# Designing a minibinder for a Pseudomonas thioredoxin domain-containing protein

The target is a thioredoxin domain-containing protein from Pseudomonas.

Target sequence: MGPMFIRQVNRMEALSMSVLTVTDSTFQKNVIEASNQRLVVVEFSTKVKVNNRGEDNASARMDTIFNALEEKYAGKVSLVRVEIKLDSDLEDSSNPVTSTQYQINHGPTMVFFKAGARAREDLVGQQTKERMTQILDELLPAS

Starting binder sequence: MSEEERRRRREEERERRYEELEELYRRAYQELKERYAGEPGVLEDAEDLLDDVYALLQARIERQ

Folding the sequences together gives this model.
Amino acid sequence: MGPMFIRQVNRMEALSMSVLTVTDSTFQKNVIEASNQRLVVVEFSTKVKVNNRGEDNASARMDTIFNALEEKYAGKVSLVRVEIKLDSDLEDSSNPVTSTQYQINHGPTMVFFKAGARAREDLVGQQTKERMTQILDELLPAS
Amino acid sequence: MSEEERRRRREEERERRYEELEELYRRAYQELKERYAGEPGVLEDAEDLLDDVYALLQARIERQ
């Protein structure tokens, strides 16, 4: 295994681990406390990624956009993902404490945190990369 | 009028269009949930189609 092969593997691993998965047990540390140091954007994304027609659903499409945004804003904004399952029975829900606390009733939903609190209105539904870029640039400090 | 002023006006118009579309989307979603609450298979199909239309209309805003 030469140096070239090792270098390629390391690059791929870094990209694949960009968007941190956050759960009910890690939300306080990785979102609330982290938002004291920089803007944190949480994508609440459904566990199911395929709709009844066998196509990517809105969460799956937003996952791709969110991954690209995390790369673009690395070091400036923390972009993280919380898995949700929006069944009527909360016992079957993924991360039910967080989704209930923030009243998440649609996937995907993006929630923006600064200093432990919402920094703007939630974005409900899939968003374009361009819309997200505009919003993130507006929320970042000028400099 | 400077190029920066023209860009700012286009961005403001796009923001207004996004806000209008987002409000329409939220109202449509709520209406579907109310109307089809007793028909979860139909509701899921309708919501999937609404999401497709929403994505299409957002793409149209981006091309202006």

All structures and outcomes here are computed rather than measured, with each design judged at its predicted interface.

Trial 1. Problem: What does the charge reversal E44R do in the binder's second helix? Solution: It ranks better than the start and becomes the working design. The glutamate hydrogen-bonds to target N52, whereas the arginine rests against it, and binder E62 loses its hydrogen bond to target T128. These contacts do not readily explain the gain.

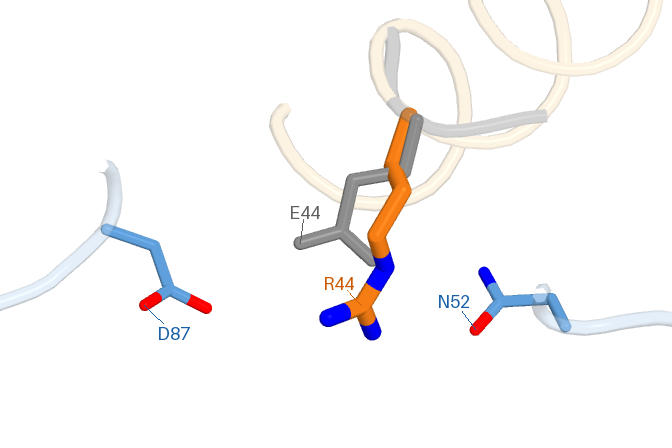
E44R beside target N52 and D87, with the old side chain gray, the new one orange and the target's residues blue. Throughout, dashed lines are the polar contacts of just the one model drawn; only those that persist from model to model count as bonds in the text.

Trial 2. Problem: How do D48L and E62D fare in the second helix? Solution: The pair scores far below the working design, and no reliable complex is predicted. Leucine cannot reproduce the hydrogen bond from binder D48 to the backbone of target N52, while aspartate shortens a side chain that lies against target T128 and E130. Either replacement could be responsible.

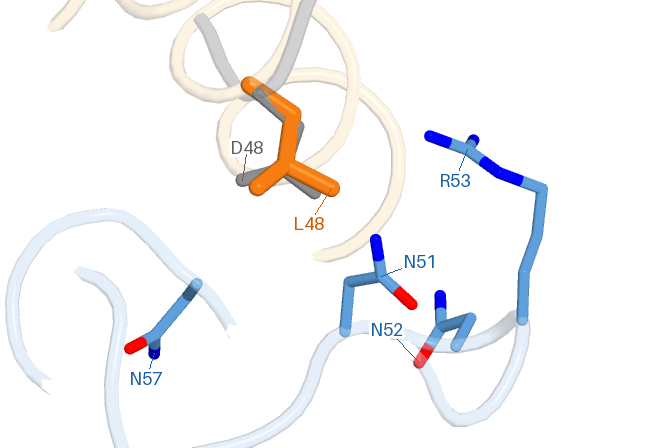
D48L with target N51, N52, R53 and N57.

Trial 3. Problem: What happens with Y29L and E31A in the first helix? Solution: Computed binding goes down sharply, leaving the binder's placement uncertain. Binder Y29 leans on target H106 and hydrogen-bonds to it, and leucine lacks the hydroxyl for that bond. Binder E31 has no consistent target contact, but the trial cannot separate the two effects.

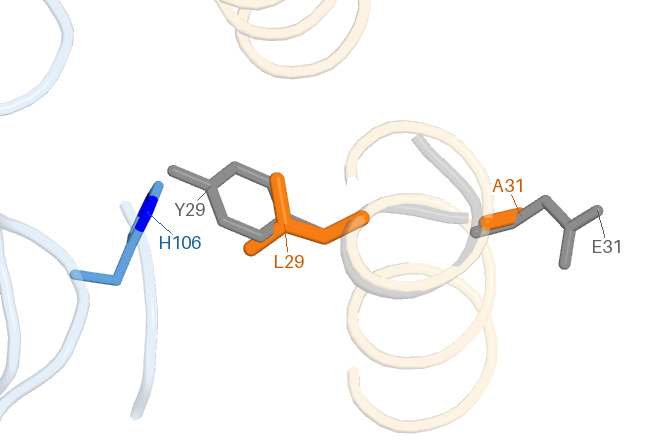
Y29L and E31A, overlaid on the earlier design's pose, with target H106.

Trial 4. Problem: How does E19R, in the first helix, affect the ranking? Solution: It ranks about the same and is not kept. Both glutamate and arginine only graze target R131, which is probably why the charge matters little here.

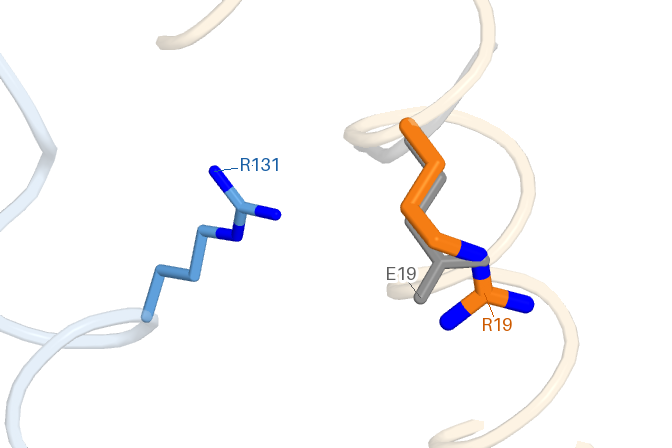
E19R near target R131.

Trial 5. Problem: What comes of pairing E15D with D48Q? Solution: The variant ranks far worse, with no dependable bound arrangement. Binder E15, in the first helix, forms a salt bridge with target R131 that a shorter aspartate may struggle to make. Glutamine removes the charge from binder position 48, beside target N51 and N52. Both are plausible causes.

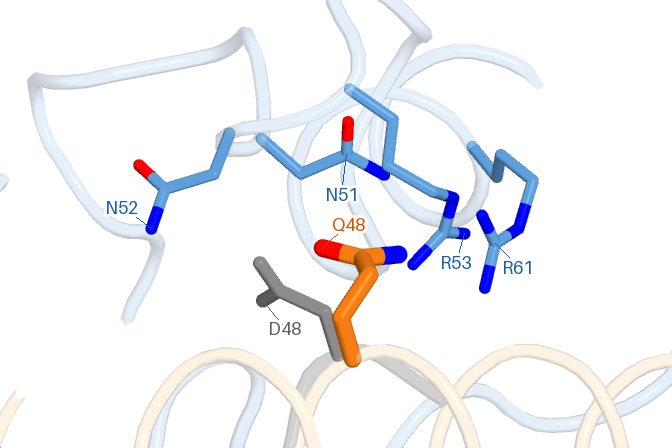
D48Q, overlaid on the earlier pose, with target N51, N52, R53 and R61.

Trial 6. Problem: Where do Y18G, A55I and Q58I leave the design? Solution: It scores below the working design. Glycine gives up the tyrosine's hydrogen bond to target T128 and its packing against target R131, and the salt bridge from binder E15 disappears too. In the second helix, binder I55 gains contact with target Q126 and Q127, but binder I58 loses the glutamine's hydrogen bonds to that same loop. The losses seem to outweigh the added packing.

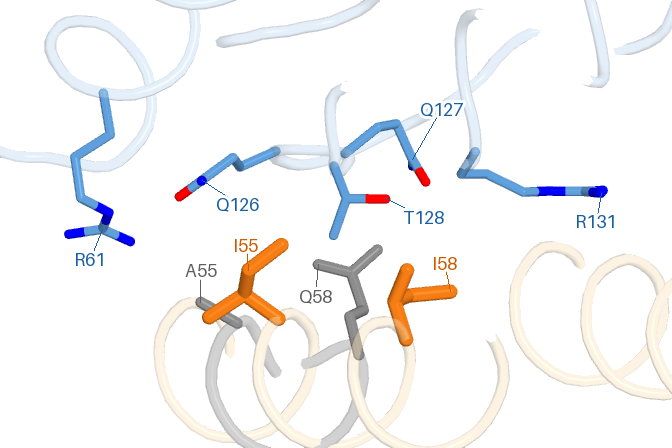
Q58I and A55I with target R61, Q126, Q127, T128 and R131.

Trial 7. Problem: What is the combined effect of Y25W, D52E and A59S? Solution: Computed binding is essentially unchanged, so the working design stays. Tryptophan loses the tyrosine's contacts with target H106, V124 and G125. Binder E52 keeps a salt bridge to target R53 but not target R61, and binder position 59 remains peripheral. New links from binder R14 and E15 to target E130 and Q134, respectively, may compensate.

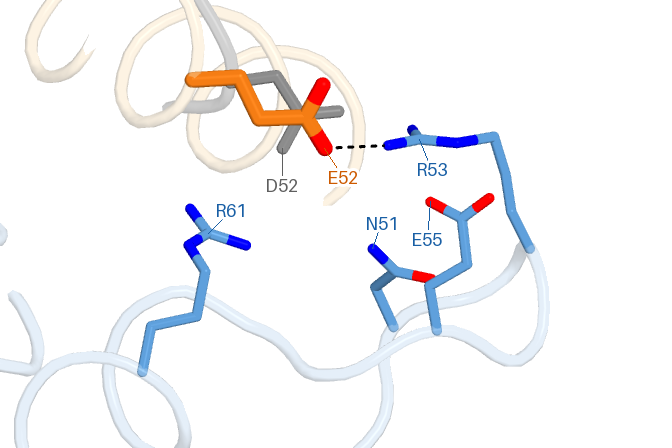
D52E among target N51, R53, E55 and R61.

Trial 8. Problem: How does Y29L perform alongside A55V? Solution: The pair ranks better, and both replacements join the working design. Leucine still lies against target H106, though without the hydrogen bond, and valine settles against target Q126, which alanine hardly reaches. Binder E47 also gains contact with target H106. Closer packing may explain the improvement. Leucine is evidently acceptable here, so the drop in trial 3 may reflect E31A or the absence of A55V.

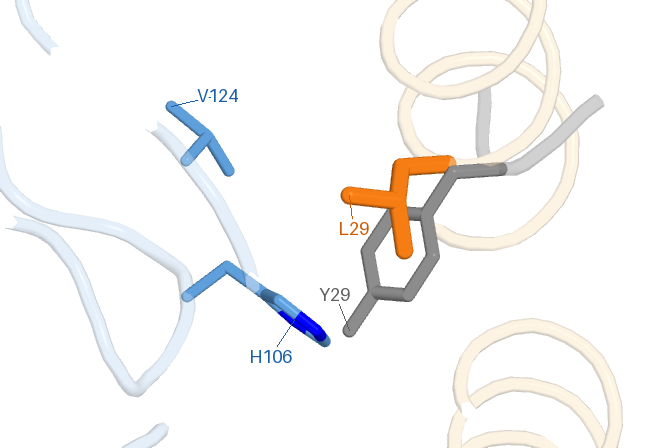
Y29L beside target H106 and V124.

Trial 9. Problem: What does E62A do on its own? Solution: Computed binding goes down steeply, and the complex is no longer predicted with confidence. Near the end of the second helix, binder E62 hydrogen-bonds to target T128 and lies against both it and target E130. Alanine is short and nonpolar, so the result suggests these contacts are worth more than relief from the neighboring negative charge.

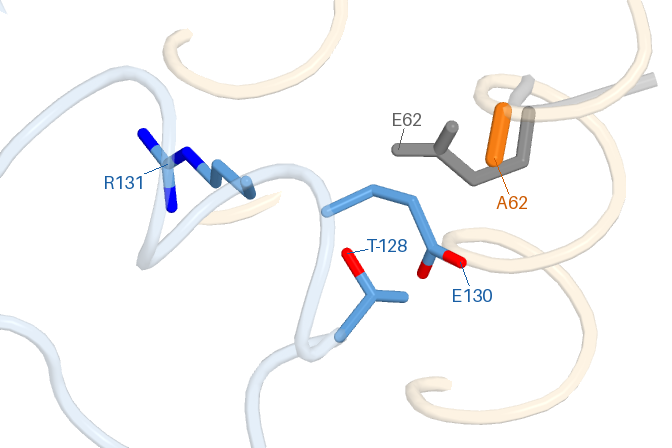
E62A, overlaid on the earlier pose, with target T128, E130 and R131.

Trial 10. Problem: What follows from R44E, D52M and L56A together? Solution: The variant scores above the working design and takes its place. Binder position 44 returns to glutamate, giving up hydrogen bonds to target V50 and N52. Methionine trades the aspartate's salt bridges with target R53 and R61 for packing against the latter, and removes a negative charge near target E55. Binder position 56 has no lasting contact either way. Binder D48 now pairs with both target arginines, so less crowding of acids may help, although no replacement is tested alone.

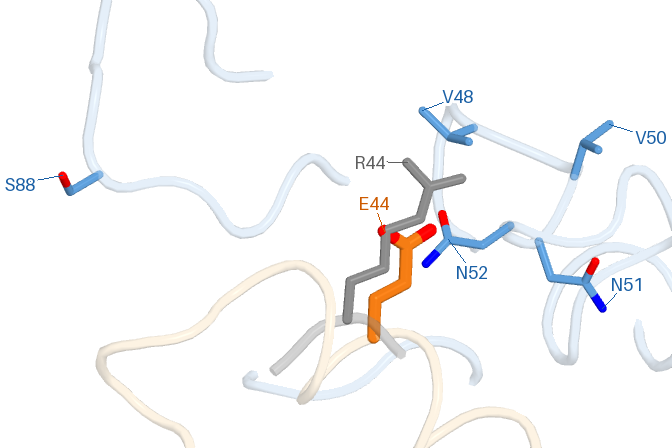
R44E with target V48, V50, N51, N52 and S88.

Trial 11. Problem: How does the design respond to Y18L, E22L and E62D? Solution: It ranks far worse. The local contacts look reasonable: binder L18 still meets target R131, binder L22 gains target L123 and V124, and binder D62 keeps the hydrogen bond to target T128. However, the glutamate's packing at binder position 62 is gone, as are the links from binder R14 and E15 to target E130 and Q134. These losses only partly explain so large a drop.

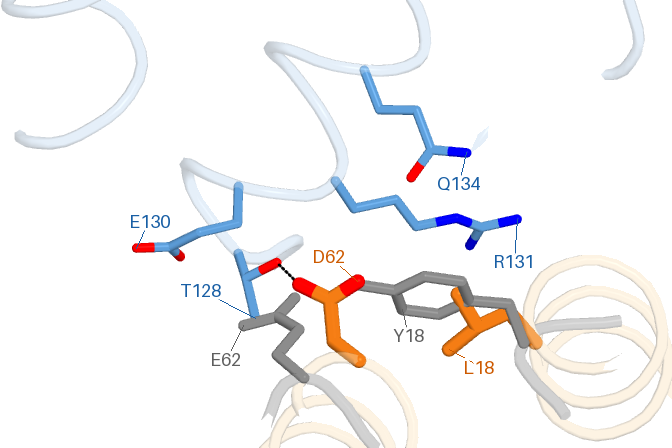
E62D and Y18L with target T128, E130, R131 and Q134.

Trial 12. Problem: What happens when D48W is the only replacement? Solution: The variant scores far below the working design and finds no convincing position on the target. Binder D48 forms salt bridges with target R53 and R61 and hydrogen-bonds to target N51 and the backbone of target A58. A bulky, neutral ring probably neither fits this polar site nor balances its positive charge.

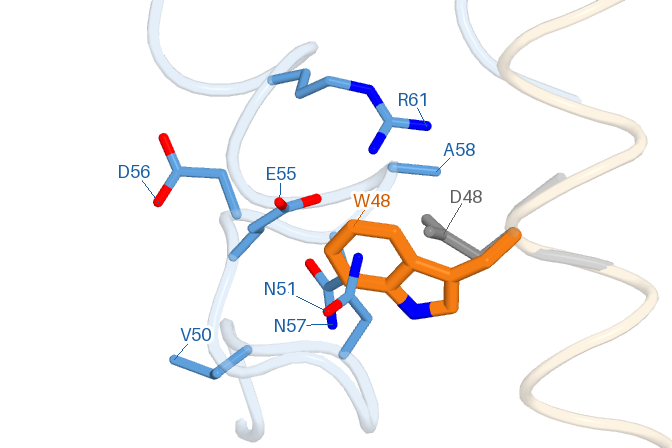
D48W, overlaid on the earlier pose, with target residues including N51, N57, A58 and R61.

Trial 13. Problem: What do D51Y, M52R and A59L do in the second helix? Solution: Computed binding goes down greatly, with no trustworthy model of the complex. Binder D51 hydrogen-bonds to target H106 and the backbone of target Q126, in a space that may be too tight for tyrosine. Arginine would bring positive charge close to target R61, and leucine would add bulk near target T128. Their individual costs are unknown.

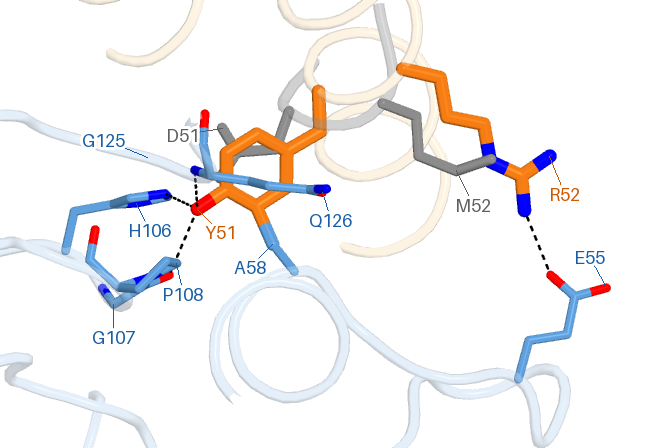
D51Y and M52R with target residues including E55, A58, H106 and Q126.

Trial 14. Problem: How do the first-helix charge reversals R14E and K33E compare with the working design? Solution: They score about level with it and are not carried forward. Binder position 14 exchanges a salt bridge with target E130 for a like-charge pairing, and binder position 33 loses its hydrogen bond to the backbone of target N105. These contacts apparently contribute little, perhaps because water competes for them.

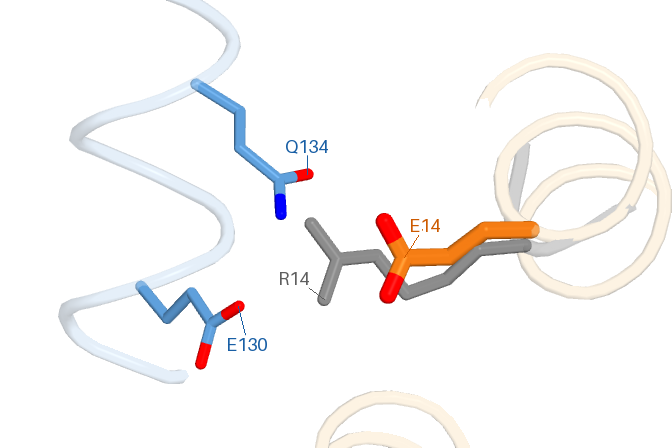
R14E near target E130 and Q134.

Trial 15. Problem: What results from E47N, D48S and D51Y? Solution: The combination ranks far worse, and its docking is unresolved. It removes the binder's acids facing target H106, R53 and R61. Serine is unlikely to hold the arginines as aspartate does, and tyrosine may disrupt the bonds to the histidine and the target Q126 backbone, but none of the replacements can be singled out.

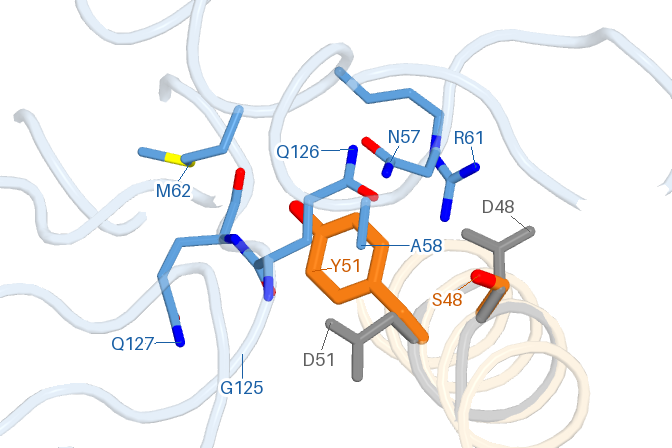
D51Y and D48S, overlaid on the earlier pose, with target residues including N57, A58, R61 and Q126.

Trial 16. Problem: Where does a variant with E15Q, G41T and D48S rank? Solution: It scores far below the working design, without a credible binding arrangement. Neutral side chains cannot keep the salt bridges from binder E15 to target R131 or from binder D48 to target R53 and R61. Threonine may also disturb the backbone hydrogen bond from binder G41 to target N52.

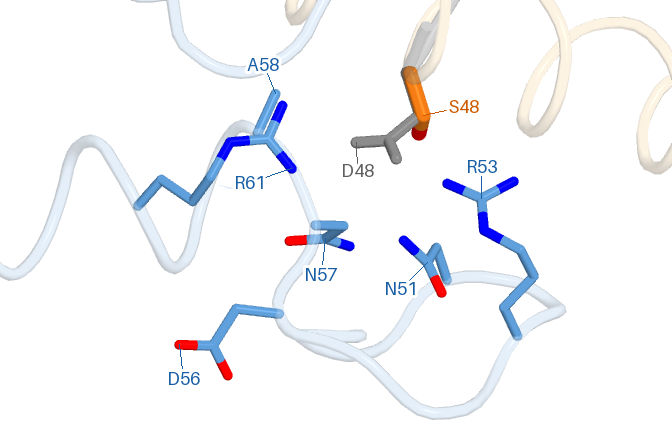
D48S, overlaid on the earlier pose, with target residues including N51, R53, A58 and R61.

Trial 17. Problem: What changes with K33F, D48E and E62M? Solution: Computed binding goes down. Phenylalanine loses the hydrogen bond to the target N105 backbone, and methionine touches target E130 but no longer bonds to target T128. Binder E48 retains the salt bridge to target R61, yet loses the one to target R53 along with the aspartate's hydrogen bonds. Length may therefore matter there as well as charge.

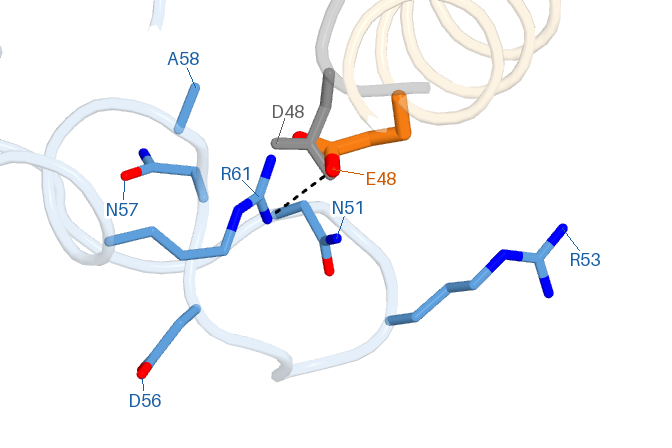
D48E among target N51, R53, D56, N57, A58 and R61.

Trial 18. Problem: What is the effect of Y18S alone? Solution: It ranks far worse. Tyrosine lies against target R131, which serine scarcely reaches. Binder E15 also loses its bonds to target R131 and Q134, and a new salt bridge from binder E22 to that arginine does not make up the difference. The large side chain probably supplies packing while helping to align its neighbors.

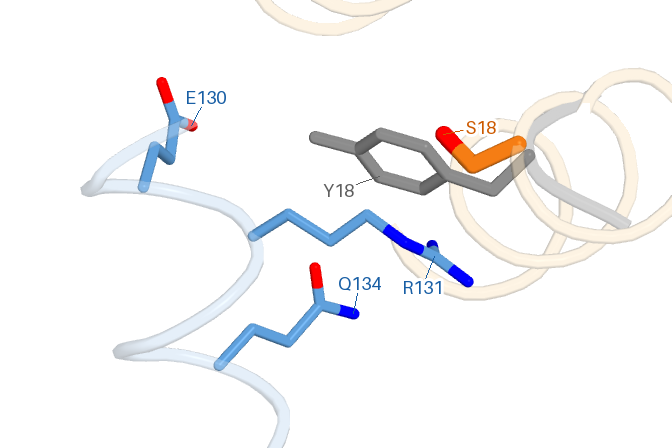
Y18S with target E130, R131 and Q134.

Trial 19. Problem: How do E15S, L49F and E62Q fare together? Solution: Computed binding goes down heavily, and the bound geometry becomes uncertain. Serine cannot form the salt bridge to target R131, phenylalanine adds bulk where leucine only brushes target R53, and glutamine alters the group that bonds to target T128. Any of these could contribute, and the working design stays.

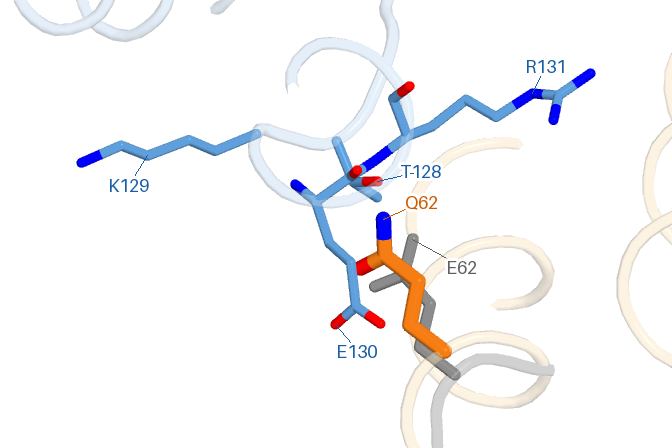
E62Q, overlaid on the earlier pose, with target T128, K129, E130 and R131.

The best design overall comes from trial 10. It ranks far better than the start and has a confidently predicted interface. It carries Y29L, D52M, A55V and L56A, with binder position 44 back at its original glutamate.

Final binder sequence: MSEEERRRRREEERERRYEELEELYRRALQELKERYAGEPGVLEDAEDLLDMVYVALQARIERQ

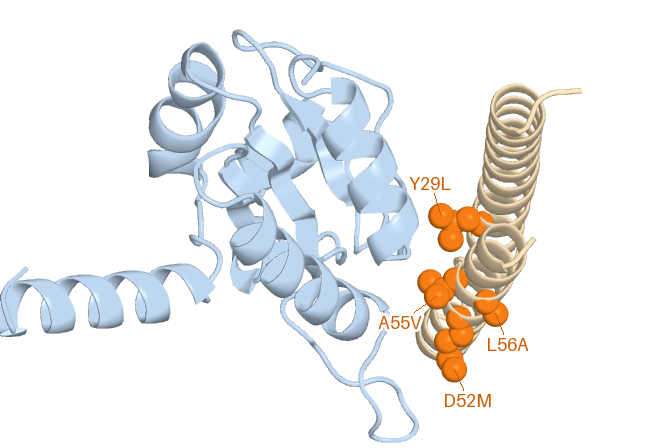
The final complex, with the target pale blue, the binder pale orange and the side chains that differ from the start as orange spheres.

For this target, the predictions most clearly favor keeping binder D48, E62 and Y18, since a lone replacement at each ranks far worse. Binder position 48 appears to need a short acid among target N51, R53 and R61. Binder position 62 does best with a glutamate that both bonds to and rests against target T128, and binder position 18 with a large ring against target R131. Binder E15, paired with target R131, and binder D51, bonded to target H106 and Q126, also look worth keeping, although they are only changed in combination.

Around these anchors, the predictions favor moderately sized nonpolar side chains: binder L29 against target H106, binder M52 against target R61 and binder V55 against target Q126, each introduced alongside other replacements. They tolerate charge reversal at binder positions 14, 19 and 33. They argue against shrinking binder Y18, neutralizing or resizing the anchoring acids, and crowding binder position 48, and probably 51, with an aromatic ring.